# Fitting a nanobody to a DUF433 protein

A tryptophan flanked by alanines marks the site explored here, on a DUF433 domain-containing protein from Agromyces. It sits on a helix near the end of the chain, with a histidine one turn along and a proline-bearing loop nearby.

Target sequence: MKATEPRLTRAVVEWTGWGTAPVPVRDDARVIARFGATAGPALVKAARRLEADYTGCSAEFRTRHPELGVDAVEALAWANAHDTL

Starting nanobody: DVQLVESGGGLVQAGGSLRLSCAASGFTFSDHPMYWGRQAPGKGREWVSGIEAGGDDTAYASSVKGRFTISRDNAKNTLYLQMNNLKPEDTALYYCARYRLSLTSSQGFYWGQGTQVTVSS

This is the structural model for those sequences.
Amino acid sequence: MKATEPRLTRAVVEWTGWGTAPVPVRDDARVIARFGATAGPALVKAARRLEADYTGCSAEFRTRHPELGVDAVEALAWANAHDTL
Amino acid sequence: DVQLVESGGGLVQAGGSLRLSCAASGFTFSDHPMYWGRQAPGKGREWVSGIEAGGDDTAYASSVKGRFTISRDNAKNTLYLQMNNLKPEDTALYYCARYRLSLTSSQGFYWGQGTQVTVSS
């Protein structure tokens, strides 16, 4: 149970817009506003790396990233589904 | 069973209007964001528009913004697309869609069978 990253999980959700936007948004400014000028940019960079690492299978991705909450994986899966129609 | 049934397509002259409907069943419609997509002959599917579960936020592809309006009636479990100032490049099979999270594999969308829109010049 330890080794979770709740801030990163929330940052991914905020960045993609999952649950609040009708389509994926990838909004750096929203993350920076939420988490501040020190942590925000690092969280944006981490979200971009996670998206680049996502291969289209949420189950596989969860195995490689046990630190991520389900909401972050769902957000990345949703954004990927829109990109790969 | 999730079912999405599109209707309202047809043949229309350039500059004309059509209103598409999508009847949804088999899930709690008001809990889900909904989407319109389209596929022109010989091309891949593309997103046209999306709408939040409550209907408050909408988004559009740049090619249709200002001409198309997505809406929903949660009491009737129905999604709509008002299409104005239609152009020949809008000719496509139009699909209603709901996102589907797969717990064990790849994620995707539930799609309807589509309704054909043909815009003549």

A script made each candidate by mutating the working design, meaning the best one so far. Nothing was measured: the complexes were predicted, and effects on binding were judged from those computed interfaces. Numbering runs sequentially along each chain and follows no antibody scheme.

## CDR2 beside the proline loop

The first candidate, G50V, was predicted to bind more weakly. The glycine, in the nanobody's second binding loop (CDR2), had only grazed target P22, and with valine the complex could not be modelled with confidence. There may have been no room for a branched side chain.

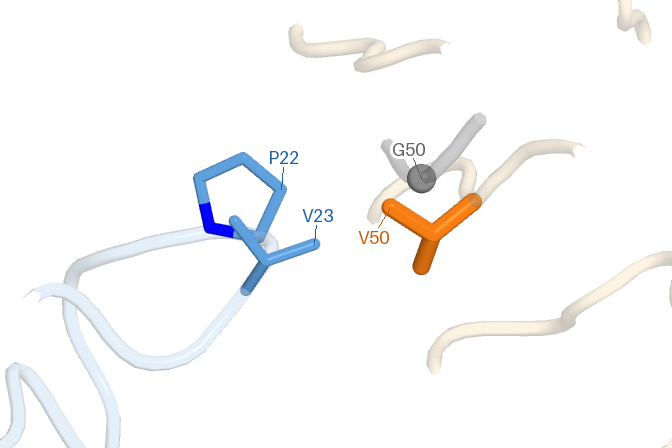
G50V beside target P22 and V23, with the old side chain in gray, the new one in orange and target residues in blue. Each close-up shows one of several predicted models, with close polar atoms joined by dashes; only those that persist from model to model count as bonds in the text.

Next door, I51W made the modelled interface deteriorate. The isoleucine had only marginal contact with target P22, and no reliable placement emerged for the mutant. So faint a contact did not explain the result.

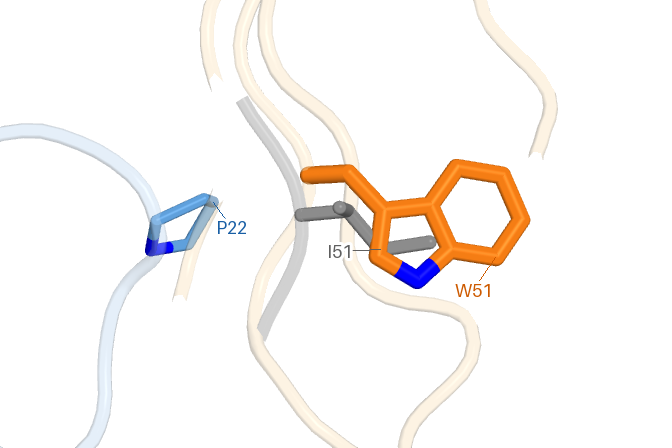
I51W with target P22.

## CDR3 along the terminal helix

With F109S, predicted binding weakened. The CDR3 phenylalanine had rested against target A81, H82 and L85, whereas the serine variant's position on the target was uncertain. A small polar group probably could not replace a broad ring on this largely nonpolar patch.

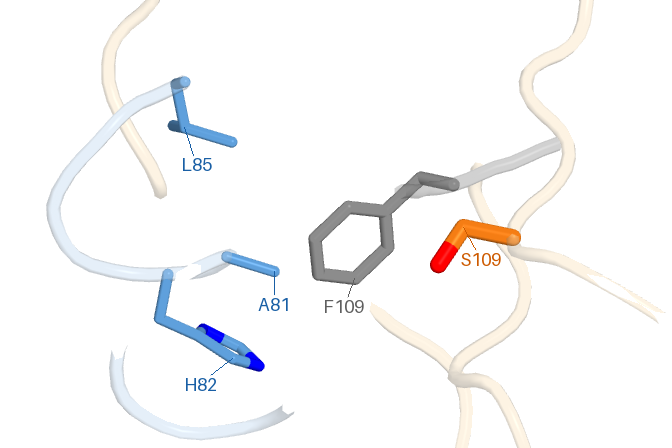
F109S overlaid on the earlier design's pose, with target A81, H82 and L85.

Q107L was also expected to bind more weakly. The glutamine had hydrogen-bonded to target Y54 while leaning on A77, and the leucine version gave no trustworthy complex. Leucine is similar in size but lacks the amide, which suggested that the polar tip mattered.

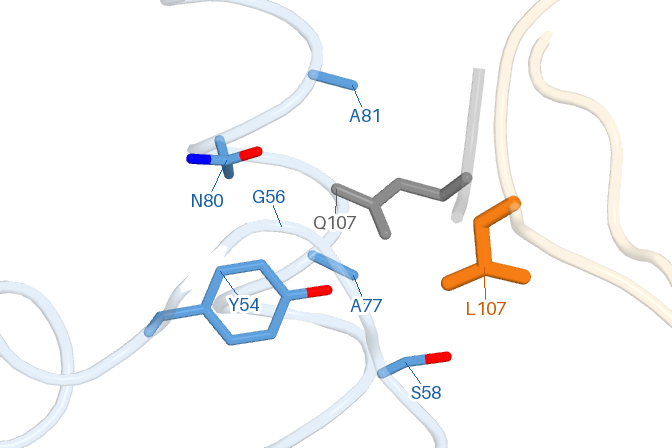
Q107L overlaid on the earlier design's pose, near target Y54, A77 and N80.

## Around the target's W78

The modelled interface deteriorated with Y35I, in CDR1. The tyrosine had bridged the target's loop and helix, hydrogen-bonding to the P22 backbone and to W78 while touching V23 and H82. The mutant could not be placed reliably, plausibly because isoleucine has neither the reach nor the hydroxyl for that bridge.

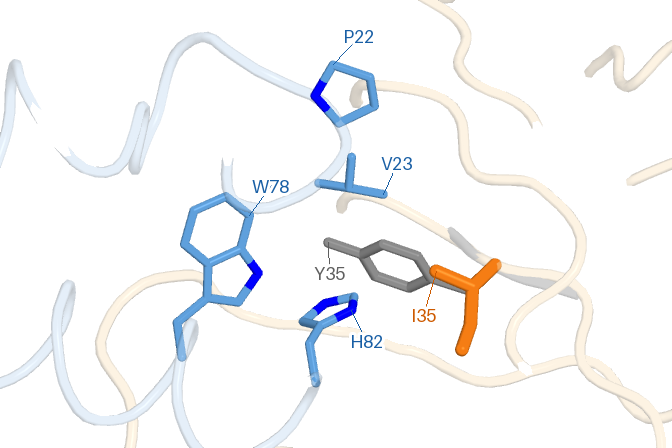
Y35I overlaid on the earlier design's pose, with target P22, V23, W78 and H82.

Y99L, in CDR3, led to weaker predicted binding. The tyrosine had nestled among target W18, W78 and A81 and hydrogen-bonded to the W78 backbone. With leucine the binding mode was unresolved, hinting that hydrophobic character alone was not enough here.

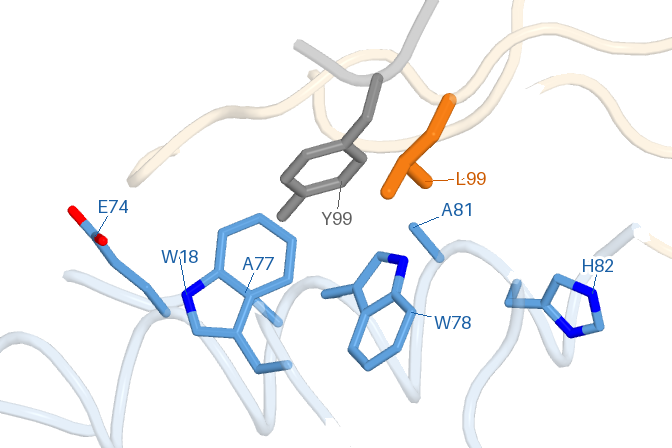
Y99L among target W18, A77, W78 and A81.

## Facing the target's Y54 and H82

The candidate carrying Q107W was predicted to bind more weakly. It gave up the glutamine that had engaged target Y54 and A77, and no convincing arrangement of the partners appeared. Together with Q107L, this pointed to a need for a slender polar side chain.

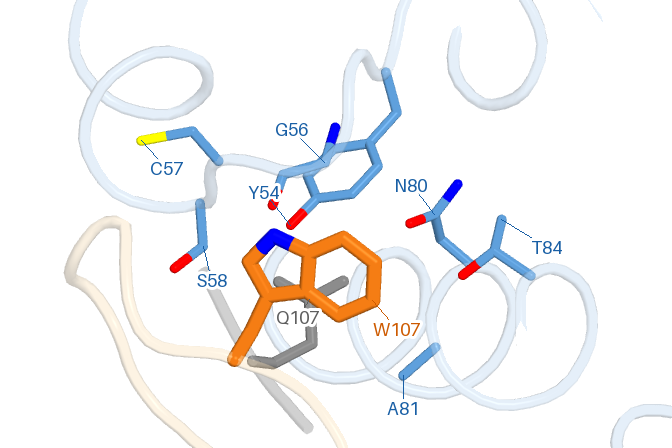
Q107W near target Y54, G56, N80 and A81.

Y35W produced a poorer modelled interface. The geometry was too uncertain to show whether anything replaced the tyrosine's bonds to target P22 and W78. Tryptophan is aromatic and can donate a hydrogen bond, so this result and Y35I suggested that tyrosine's particular shape and hydroxyl position counted. The starting nanobody remained the working design.

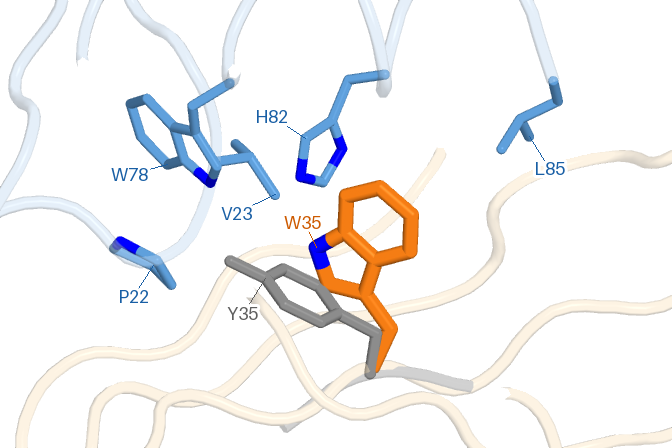
Y35W overlaid on the earlier design's pose, with target P22, V23, W78, H82 and L85.

## The helical surface around E74

L101F was predicted to bind more tightly. The CDR3 leucine had packed only against target E74, while the phenylalanine also reached S58 and A77. Elsewhere, binder L103 gained contact with target R62 and V70, and binder E52 with target A21. The wider ring probably filled the space between the helices better and helped seat the loop. L101F entered the working design.

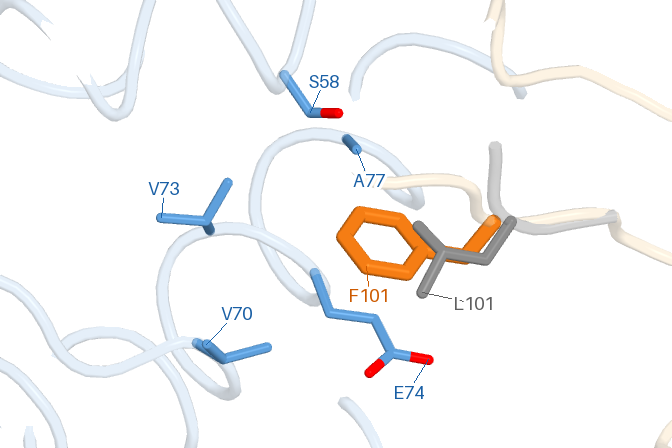
L101F with target S58, V70, V73, E74 and A77.

## The loop from W18 to P22

I51W was tried again, now alongside F101, and the modelled interface deteriorated. Like isoleucine, the tryptophan merely brushed target P22. Binder Y99 gained a hydrogen bond to the target's E74 backbone, while binder E52 lost its bond to the target's A21 backbone. That trade offered no clear explanation, though the bulky ring may have disturbed CDR2 itself. Isoleucine stayed.

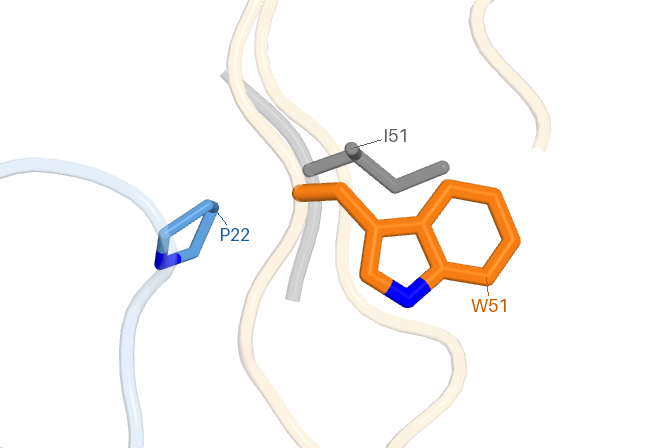
I51W in the L101F background, with target P22.

With Y99F, the modelled interface improved greatly. The ring kept its contacts with target W18, A77, W78 and A81, although the hydrogen bond to the W78 backbone went with the hydroxyl. Binder F101 now reached target V70, and binder Q107 added packing against target Y54 and a hydrogen bond to N80. Binder E52 lost its hold on target A21.

A buried hydroxyl must repay the cost of leaving water, and this one may not have done so. Y99L, although tried before L101F was present, fitted the idea that the flat ring was the useful part. The working design became Y99F+L101F.

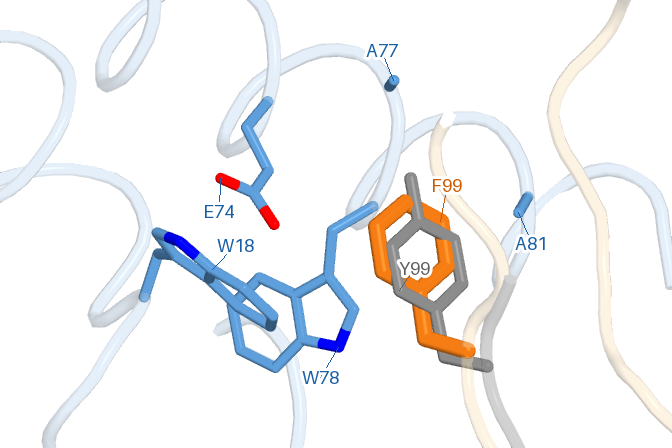
Y99F among target W18, E74, A77, W78 and A81.

E52T, in CDR2, tightened predicted binding. Glutamate had lain against target P22, and threonine touched both A21 and P22. A short, uncharged side chain with a methyl group likely suited these small nonpolar residues better than a long, charged one. The mutation was carried forward.

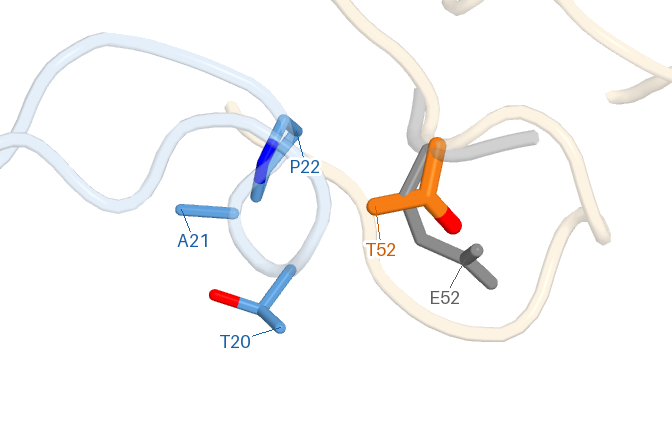
E52T beside target T20, A21 and P22.

At the same position, T52W was predicted to bind far more weakly. The tryptophan kept target A21 and extended to G19 and T20, but left P22. Binder A59 also lost contact with that proline, although binder Y35 gained packing against it and binder F109 against target L85. The large ring seemed to shift CDR2 off the proline, so compactness could explain threonine's advantage over both alternatives. T52 was retained.

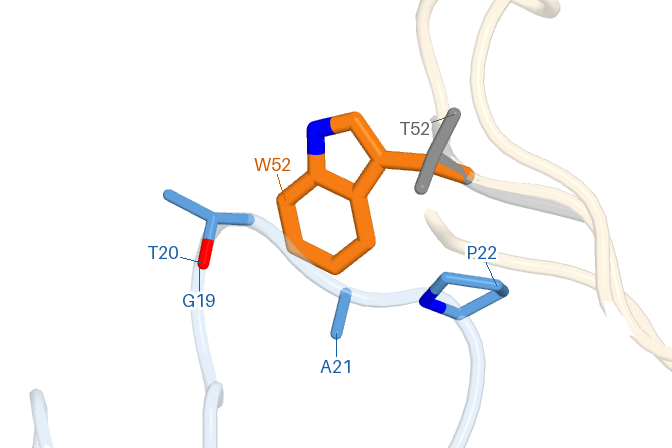
T52W along target G19, T20, A21 and P22.

## The alanines of the terminal helix

G108L caused the modelled interface to deteriorate. The CDR3 glycine had scarcely met target A81, whereas leucine pressed against A77 and A81. Other contacts appeared too: binder Y35 with target L85, binder W47 with target V23, and a backbone hydrogen bond between binder E46 and target L85.

However, binder Y35 and W47 lost their hydrogen bonds to the target backbone at P22 and H82, respectively, and binder T52 parted from target A21. The leucine may have acted as a wedge, gaining local contact while tilting the nanobody. The working design kept its glycine.

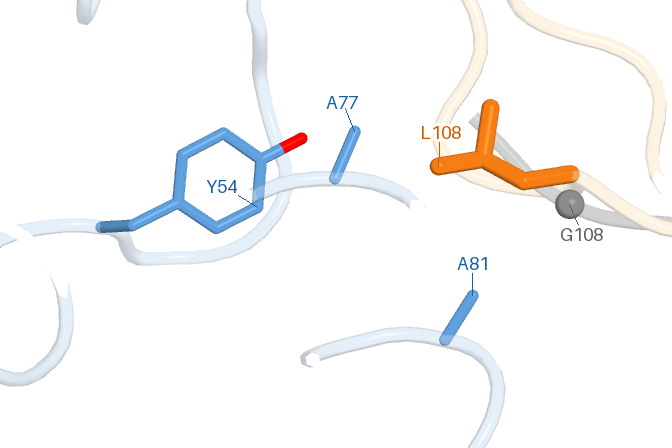
G108L with target Y54, A77 and A81.

## The patch at R62 and V70

For L103E, in CDR3, the prediction was weaker binding. Leucine had packed against target R62 and V70. Glutamate kept the V70 contact and formed a salt bridge with R62, and its backbone hydrogen-bonded to that arginine as well. Salt bridges compete with water, and this one probably did not make up for the lost nonpolar packing. The mutation was dropped.

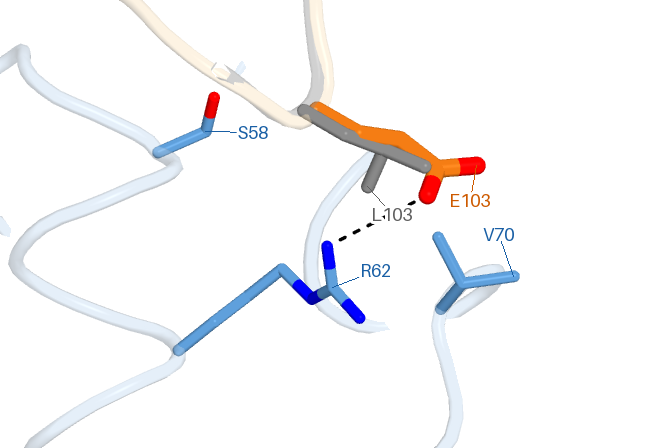
L103E with target S58, R62 and V70.

L103K put the opposite charge there, and the modelled interface again deteriorated. Lysine touched target V70 and made a backbone hydrogen bond to R62, but lacked leucine's packing against the arginine. Binder S105 also gained a backbone hydrogen bond with target A59. Since both charges fared worse, the loss of leucine's hydrophobic fit was a likelier common cause than repulsion. L103 stayed.

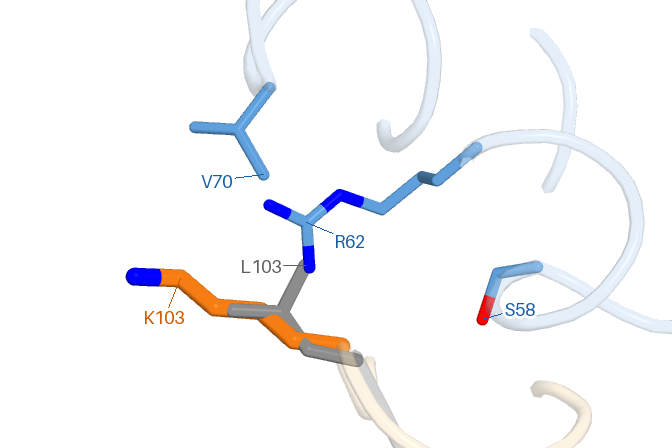
L103K with target S58, R62 and V70.

## The whole interface

The best design was E52T+Y99F+L101F. Its complex was modelled with confidence, and it was predicted to bind much more tightly than the starting nanobody.

Final sequence: DVQLVESGGGLVQAGGSLRLSCAASGFTFSDHPMYWGRQAPGKGREWVSGITAGGDDTAYASSVKGRFTISRDNAKNTLYLQMNNLKPEDTALYYCARFRFSLTSSQGFYWGQGTQVTVSS

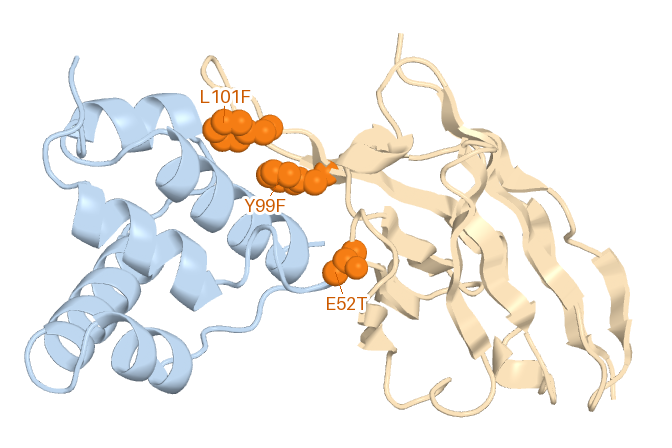
The final complex, with the target in pale blue, the binder in pale orange and the side chains of E52T+Y99F+L101F as orange spheres.

The predictions favored an aromatic core supplied by CDR3: F99 against target W18, A77, W78 and A81, F101 between target S58 and the V70 to A77 stretch, and F109 over target A81 and H82. Around it they favored well-placed polar groups, with binder Y35 linking target P22 and W78, and binder Q107 bonding to target Y54 and N80. At the edges they preferred a compact T52 against target A21 and P22, and a nonpolar L103 against target R62 and V70. The nanobody's framework residues R45, W47 and W111 surrounded target L85, though no mutation tested their importance.

The models argued against added bulk at binder positions 50, 51 and 108, tryptophan at 35, 52 or 107, and either charge at 103. They also disfavored giving up the ring at 35, 99 or 109, or the amide at 107. On this target, a new contact or hydrogen bond was no guarantee of tighter predicted binding, and each had to be weighed against what it displaced.